Mutating a minibinder against a DUF86 domain-containing protein

The surface this binder covers is a helical face of a DUF86 domain-containing protein from Gammaproteobacteria, where aromatic side chains lie among acidic and other polar ones. The binder has 81 residues and meets this face with its second and third helices.

Target sequence: MSISISKASVFIEELLAVIEDVYWECTTMEMKNLCFNAVRLLQTELTELTKVSVQDHHYDYEIIAYQDNTVLETLNQLGHMLTDCVLRTQTKNTLHPLLKQAQQVFAQK

Starting binder: RDFFRRLGRRRRTARRRIKRMIIFLLQFLENNDDDDDPDVDEFFEDQIAVLKALIEDDDDGDEELKDALDELEEAYERYRA

Co-folded model of the target and the binder:
């Protein structure tokens, strides 16, 4: 079951905000690069969504900018590497459920 | 019912999103003076073009956003050089 474009836009903004927090809280360049790549992919997708007419935002969301699992693969790598980064508890608690939800939001089928 | 209220909220959300993204990109450029990555270059060029279009469509003349975008363009040109 998919969500509307309107809800997906809100979700992507929320996910972007938390991943930006991760970028600042982590000190390893490997994690910072992974966070930046995630931000790049999500911001590109969000930019495509802003091109959709507001009247069409009630339609079901499907990923626009990427035809493969690149977004999900990047988010999975980020989730795997979280143990290499000292994060504030609030950031971890906000990020984990969003990463879980992303599996459904960005699913192709 | 509250069309004007909804429209105002969307423009504030868009401006906040634009400002947040510019700040993040500036900080990335300050922390990474490394190798060219063509995917990163393409991303910056695309986002700067989109940000210009969004700010030009904003007839309210938000000077803070225009200044931030100018700063981003200068930082990106330095990063590319």
């Amino acid at each position: 079951m998919s969500i509307s474009i309107s809800k997906a836009s809100v979700f992507i903004e929320e996910l972007l905000a938390v991943i930006e927090d991760v970028y600042w809280e982590c000190t390893t360049m490997e994690m910072k690069n992974l966070c930046f790549n995630a931000v790049r992919l999500l911001q590109t997708e969000l930019t495509e969504l802003t091109k959709v007419s507001v009247q069409d935002h009630h339609y079901d969301y499907e990923i626009i900018a990427y035809q493969d699992n690149t977004v999900l693969e990047t988010l999975n790598q980020l989730g795997h590497m979280l143990t290499d980064c000292v994060l504030r508890t609030q950031t971890k608690n906000t990020l984990h459920p969003l990463l879980k939800q992303a599996q459904q939001v960005f699913a192709q089928k | 019912r509250d069309f004007f209220r909804r429209l105002g909220r969307r423009r504030r959300t868009a401006r906040r999103r634009i400002k947040r993204m510019i700040i993040f990109l500036l900080q990335f450029l300050e922390n990474n003076d490394d190798d060219d990555d063509p995917d990163v270059d393409e991303f910056f060029e695309d986002q700067i073009a989109v940000l210009k279009a969004l700010i030009e469509d904003d007839d309210d003349g938000d000077e803070e956003l225009k200044d931030a975008l100018d700063e981003l363009e200068e930082a990106y040109e330095r990063y590319r050089a």

Nothing here is measured in a lab: structures and outcomes alike are computed. Each round makes one mutation in the current lead, the best design so far, and compares the two. We begin with the starting binder in that role.

Against the current lead, F24L is predicted to give a poorer binder. The binder's F24, on helix 2, lies against the target's E20, Y23, F36 and V39, and with leucine there the complex has no reliable arrangement. In this sequence, the smaller side chain may leave too little contact to settle the helix.

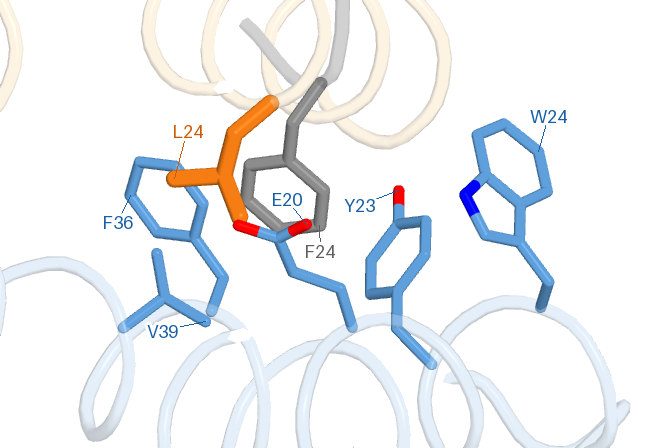
F24L overlaid on the earlier pose near target E20, Y23, W24, F36 and V39, with the old side chain gray, the new one orange and target residues blue. These views use one predicted model apiece and draw its polar contacts as dashes; the description keeps to bonds found in a majority of the models.

According to the prediction, N32L makes the binder worse at holding the target. The binder's N32 is a loop residue that only grazes target Y23 and M29, yet the leucine variant cannot be placed with confidence. Such light contact explains little; perhaps the loop needs asparagine, which suits turns.

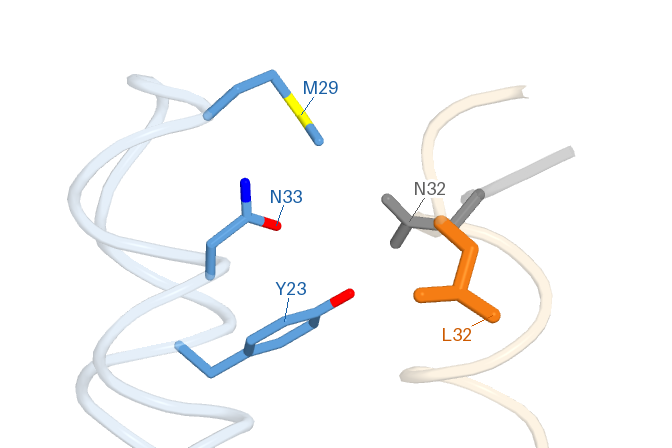
N32L overlaid on the earlier pose, with target Y23, M29 and N33.

Next comes F43T, which diminishes predicted binding. The binder's F43, on helix 3, rests against target F36, R40 and Q43, and threonine leaves the docking uncertain. A short, branched side chain probably cannot cover the surface that the ring does.

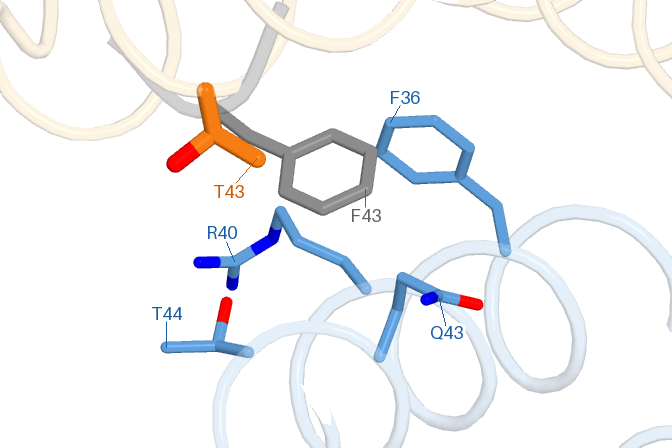
F43T beside target F36, R40, Q43 and T44.

With M21A, the binder is expected to bind less avidly. Its M21 reaches from helix 2 to lie against target Q43, and the alanine variant finds no dependable pose. Cutting the side chain back to a methyl group presumably removes useful nonpolar contact.

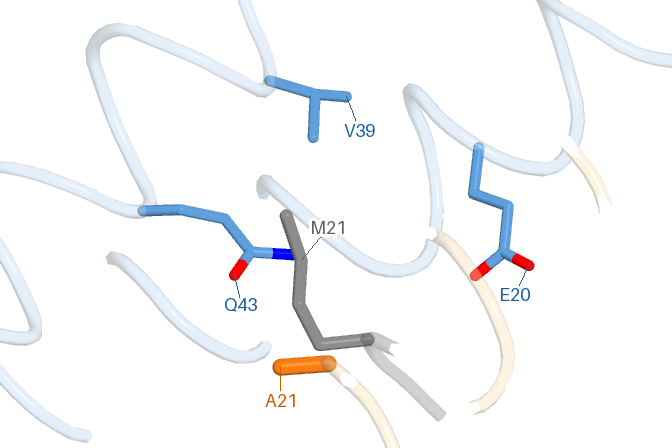
M21A beside target E20, V39 and Q43.

When R20Y is tried, modelled binding drops. The binder's R20, also on helix 2, forms salt bridges with target E20 and D21, and both touches A17 and hydrogen-bonds to its backbone. With tyrosine, no clear binding mode emerges, plausibly because this acidic patch has lost its positive partner.

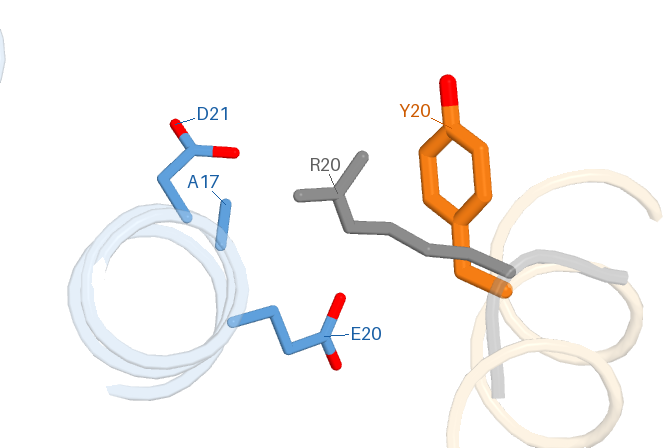
R20Y overlaid on the earlier pose, with target A17, E20 and D21.

The predicted consequence of Q27D is greatly strengthened binding. Glutamine at this helix 2 position leans on target W24 and hydrogen-bonds to it. Aspartate hydrogen-bonds to target Y23 instead and sits against both rings, while the binder's I23 gains contact with W24. A short carboxylate is a good acceptor for a tyrosine hydroxyl, and may let the helix seat better here.

There are losses too: binder R20 no longer rests on target A17, binder F24 leaves target E20, and binder Q47 gives up its hydrogen bond to target T47. The gains evidently outweigh them, and Q27D is carried forward in the current lead.

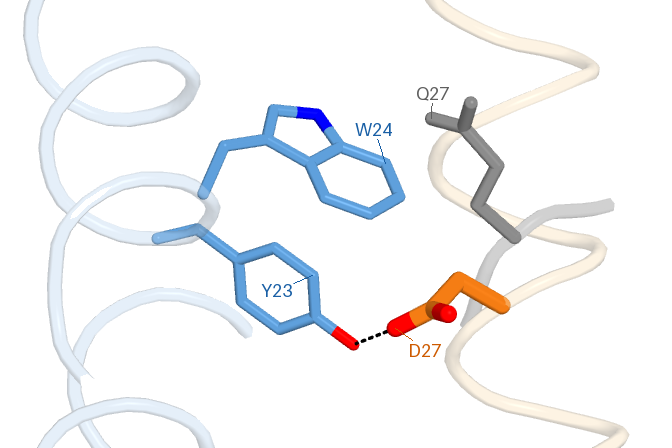
Q27D beside target Y23 and W24.

Compared with this lead, F28A is predicted to make a poorer binder. The binder's F28, on helix 2, lies against target F36. Alanine keeps that contact and adds a backbone hydrogen bond to target Y23, and binder N31 now touches target M29. These additions apparently do not make up for the lost ring.

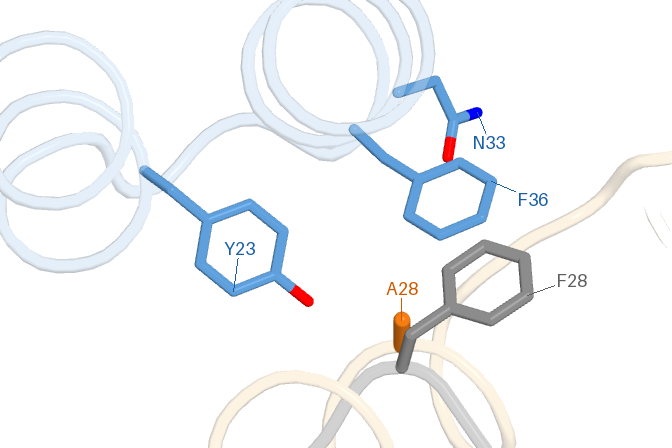
F28A beside target Y23, N33 and F36.

By the prediction, R17K leaves the binder about as good at holding the target. Arginine at this helix 2 position both rests against target E13 and forms a salt bridge with it, and lysine retains just the salt bridge. The charge seems to be enough, and the lead keeps its arginine.

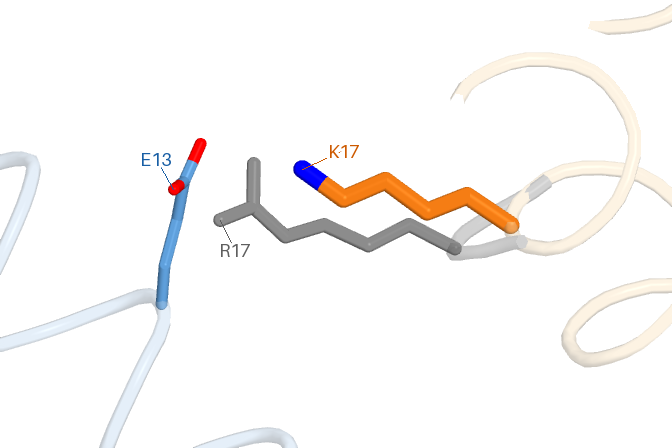
R17K beside target E13.

The next round examines F44H, and computed binding is sharply diminished. The binder's F44, on helix 3, meets target F36, whereas histidine makes no lasting contact and the binder shifts. Histidine is aromatic too, but smaller and more polar, which probably suits this hydrophobic spot badly.

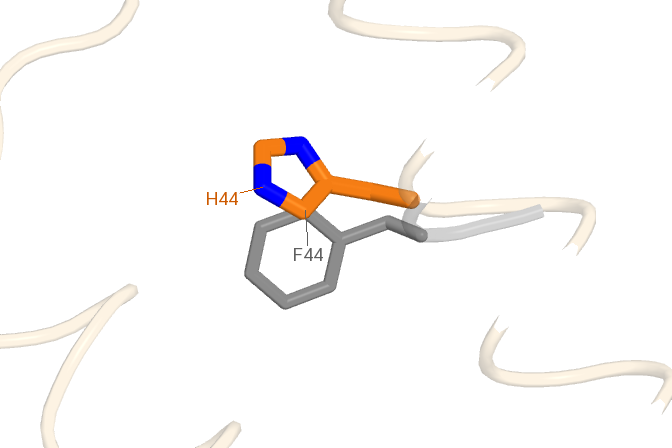
F44H, with the old binder overlaid on the new pose and no target residue near enough to draw.

With R20L, the prediction is that the binder binds less avidly. In the current lead, R20 still has its salt bridges to target E20 and D21 and its hydrogen bond to the A17 backbone. Leucine has no persistent contact with the target. Taken with the tyrosine result, this suggests that bulk cannot replace a long, charged side chain here.

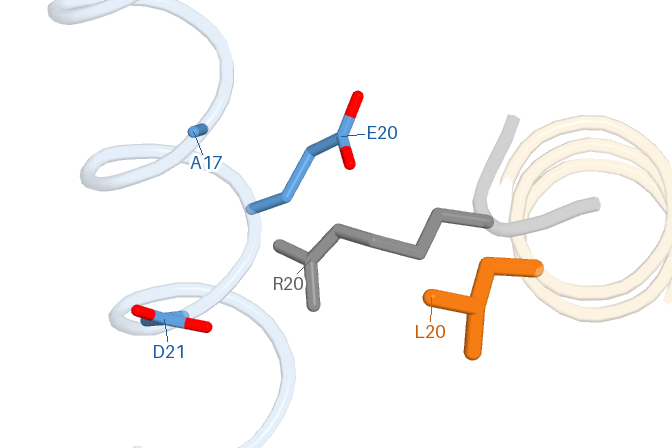
R20L beside target A17, E20 and D21.

On trying F28N, modelled binding drops steeply. Asparagine still touches target F36, as phenylalanine does, so the contacts alone do not explain the loss. My inference is that a polar amide is costly against that ring, which would fit the milder penalty for small but nonpolar alanine.

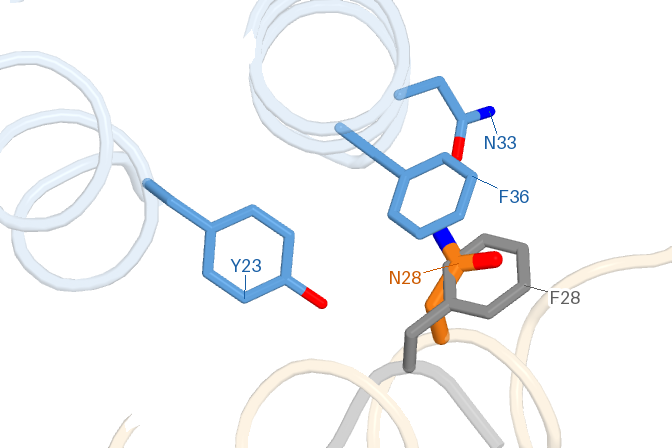
F28N beside target Y23, N33 and F36.

The computed consequence of D27E is much weaker binding. Glutamate stays against target Y23 and W24, but loses aspartate's hydrogen bond to Y23, and the pose moves. The charge is the same, so length is the likely issue. Glutamine, which is as long as glutamate, also lacks that bond.

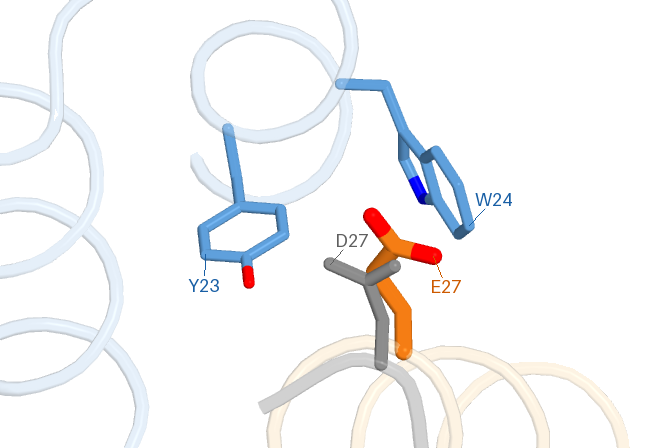
D27E beside target Y23 and W24.

Against the current lead, F43M is predicted to give a far poorer binder. The contacts of binder F43 with target F36, R40 and Q43 give way to an unresolved docking. Methionine is large and hydrophobic, so those properties alone seem insufficient; the flat, rigid ring may be what counts.

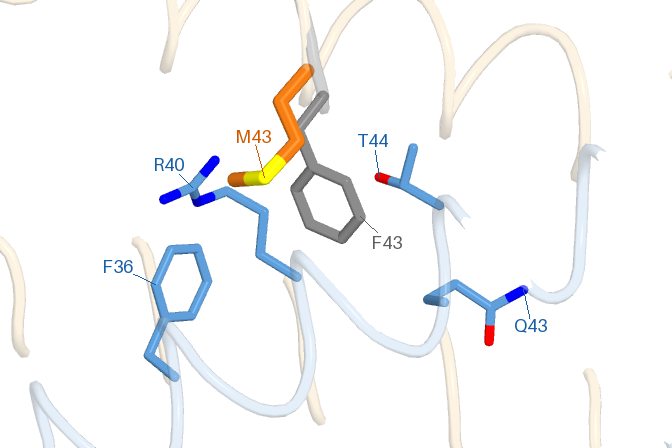
F43M overlaid on the earlier pose, with target F36, R40, Q43 and T44.

According to the prediction, F24L, now made alongside D27, leaves the binder better at holding the target. Phenylalanine touches target Y23, F36 and V39, while leucine touches E20 and Y23. Binder L25 picks up target F36, binder R17 hydrogen-bonds to target Q43, and binder Q47 regains its hydrogen bond to target T47.

This same mutation lowers predicted binding in the first round, and the two backgrounds differ only by Q27D. Perhaps, once aspartate holds the helix at target Y23, the smaller side chain lets its neighbours settle in. The current lead now carries F24L/Q27D.

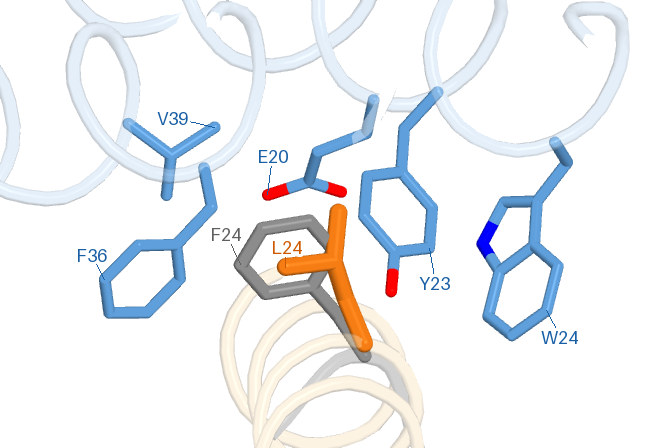
F24L beside target E20, Y23, W24, F36 and V39.

We turn to L25N, which diminishes computed binding. The binder's L25, on helix 2, lies against target F36, and asparagine only brushes it. Binder V40 also trades target F36 for R40. As at binder position 28, an amide looks like a poor partner for this ring.

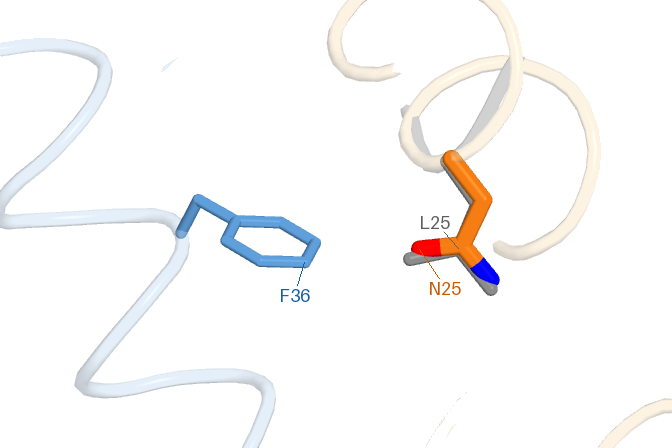
L25N beside target F36.

With F3L, the binder is expected to bind much as before. Its F3, on helix 1, has no regular contact with the target, while leucine touches target T50. That peripheral contact appears to add little, and the mutation is not kept.

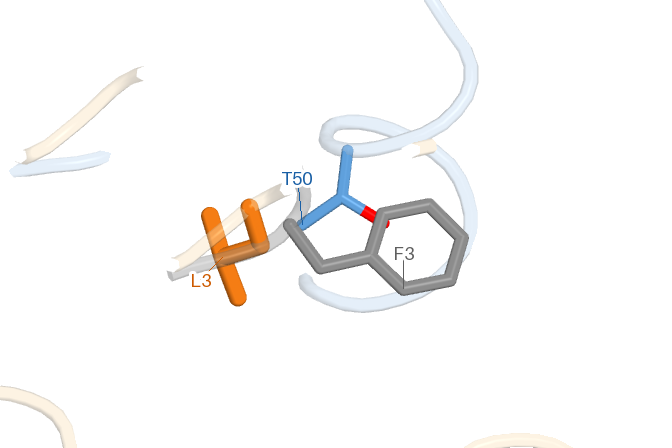
F3L beside target T50.

When F43I is tried, modelled binding falls a long way. In the current lead, binder F43 rests on target R40 and Q43. Isoleucine ends up against target N33, with the binder in a different pose altogether. As with threonine and methionine, losing the ring seems to undermine the binder's placement.

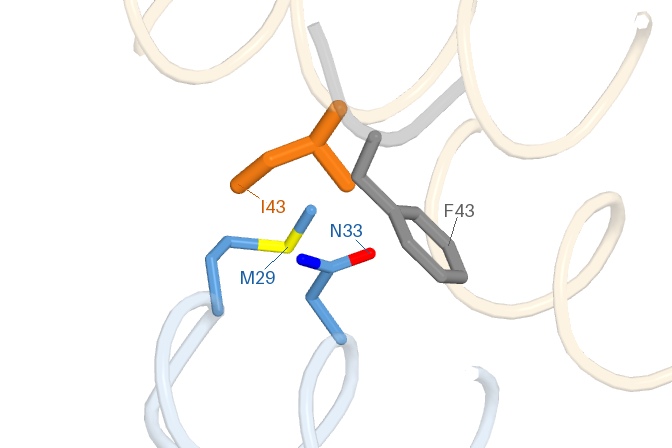
F43I, with the old binder overlaid on the new pose, near target M29 and N33.

The predicted consequence of R9Y is greatly weakened binding. Neither arginine nor tyrosine at this binder loop position keeps in contact with the target, although binder Q47 loses its hydrogen bond to target T47. The contacts do not account for so large an effect, which may be indirect.

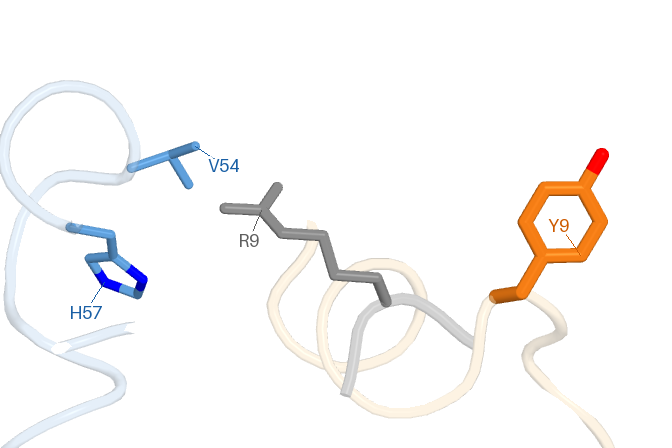
R9Y with target V54 and H57.

Set against the current lead, M21E is predicted to make a far poorer binder. Methionine's contact with target Q43 gives way to a complex with no trustworthy pose. Glutamate brings a negative charge near target E20, and repulsion may compound the loss of nonpolar contact suggested by alanine.

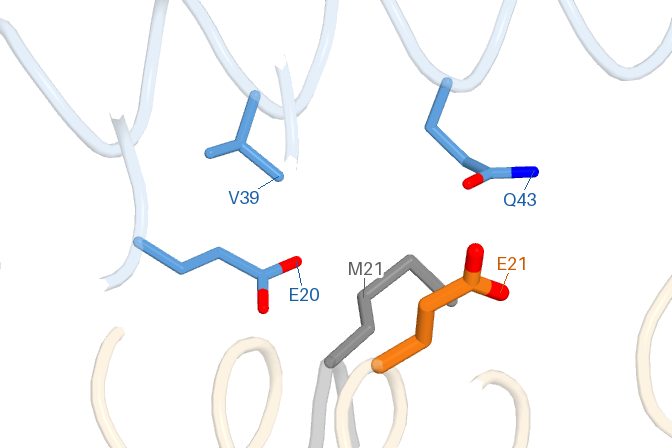
M21E overlaid on the earlier pose, with target E20, V39 and Q43.

The best design overall is F24L/Q27D. It is predicted to bind far better than the starting binder, and its interface is modelled with confidence.

Final binder: RDFFRRLGRRRRTARRRIKRMIILLLDFLENNDDDDDPDVDEFFEDQIAVLKALIEDDDDGDEELKDALDELEEAYERYRA

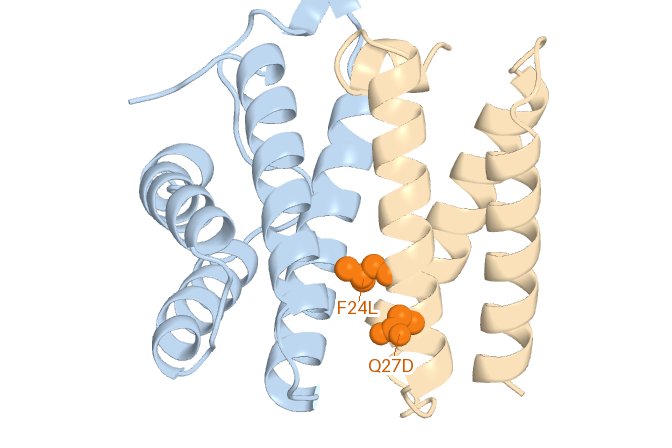
The whole final complex, with the target pale blue, the binder pale orange and the side chains that differ from the start as orange spheres.

What the predictions favor on this target is, first, close complementarity to its aromatic residues. At target Y23 and W24, that means aspartate at binder position 27, hydrogen-bonded to the tyrosine, with binder I23 against the tryptophan. Leucine is preferred to phenylalanine at binder position 24 with that aspartate present, but not with the original glutamine. Target F36 calls for hydrophobic cover, supplied by binder L25, F28, V40 and F44. Target R40 and Q43 are best met by phenylalanine at binder position 43, with methionine at 21 also against Q43.

Around this core, the predictions favor polar partners. Binder Q47 hydrogen-bonds to target T47, and binder R17 ends up paired with target E20 and Q43, though lysine does about as well in an earlier lead. Arginine is also preferred at binder position 20, facing the acidic patch, although it is tested only before F24L is adopted and is not among the final contacts.

The changes to avoid, by these predictions, are polar side chains against target F36, a longer side chain at binder position 27, a small or acidic one at 21, and loss of the rings at 28 and 43. The binder's loop residues R9 and N32 are also best kept, however little they touch the target.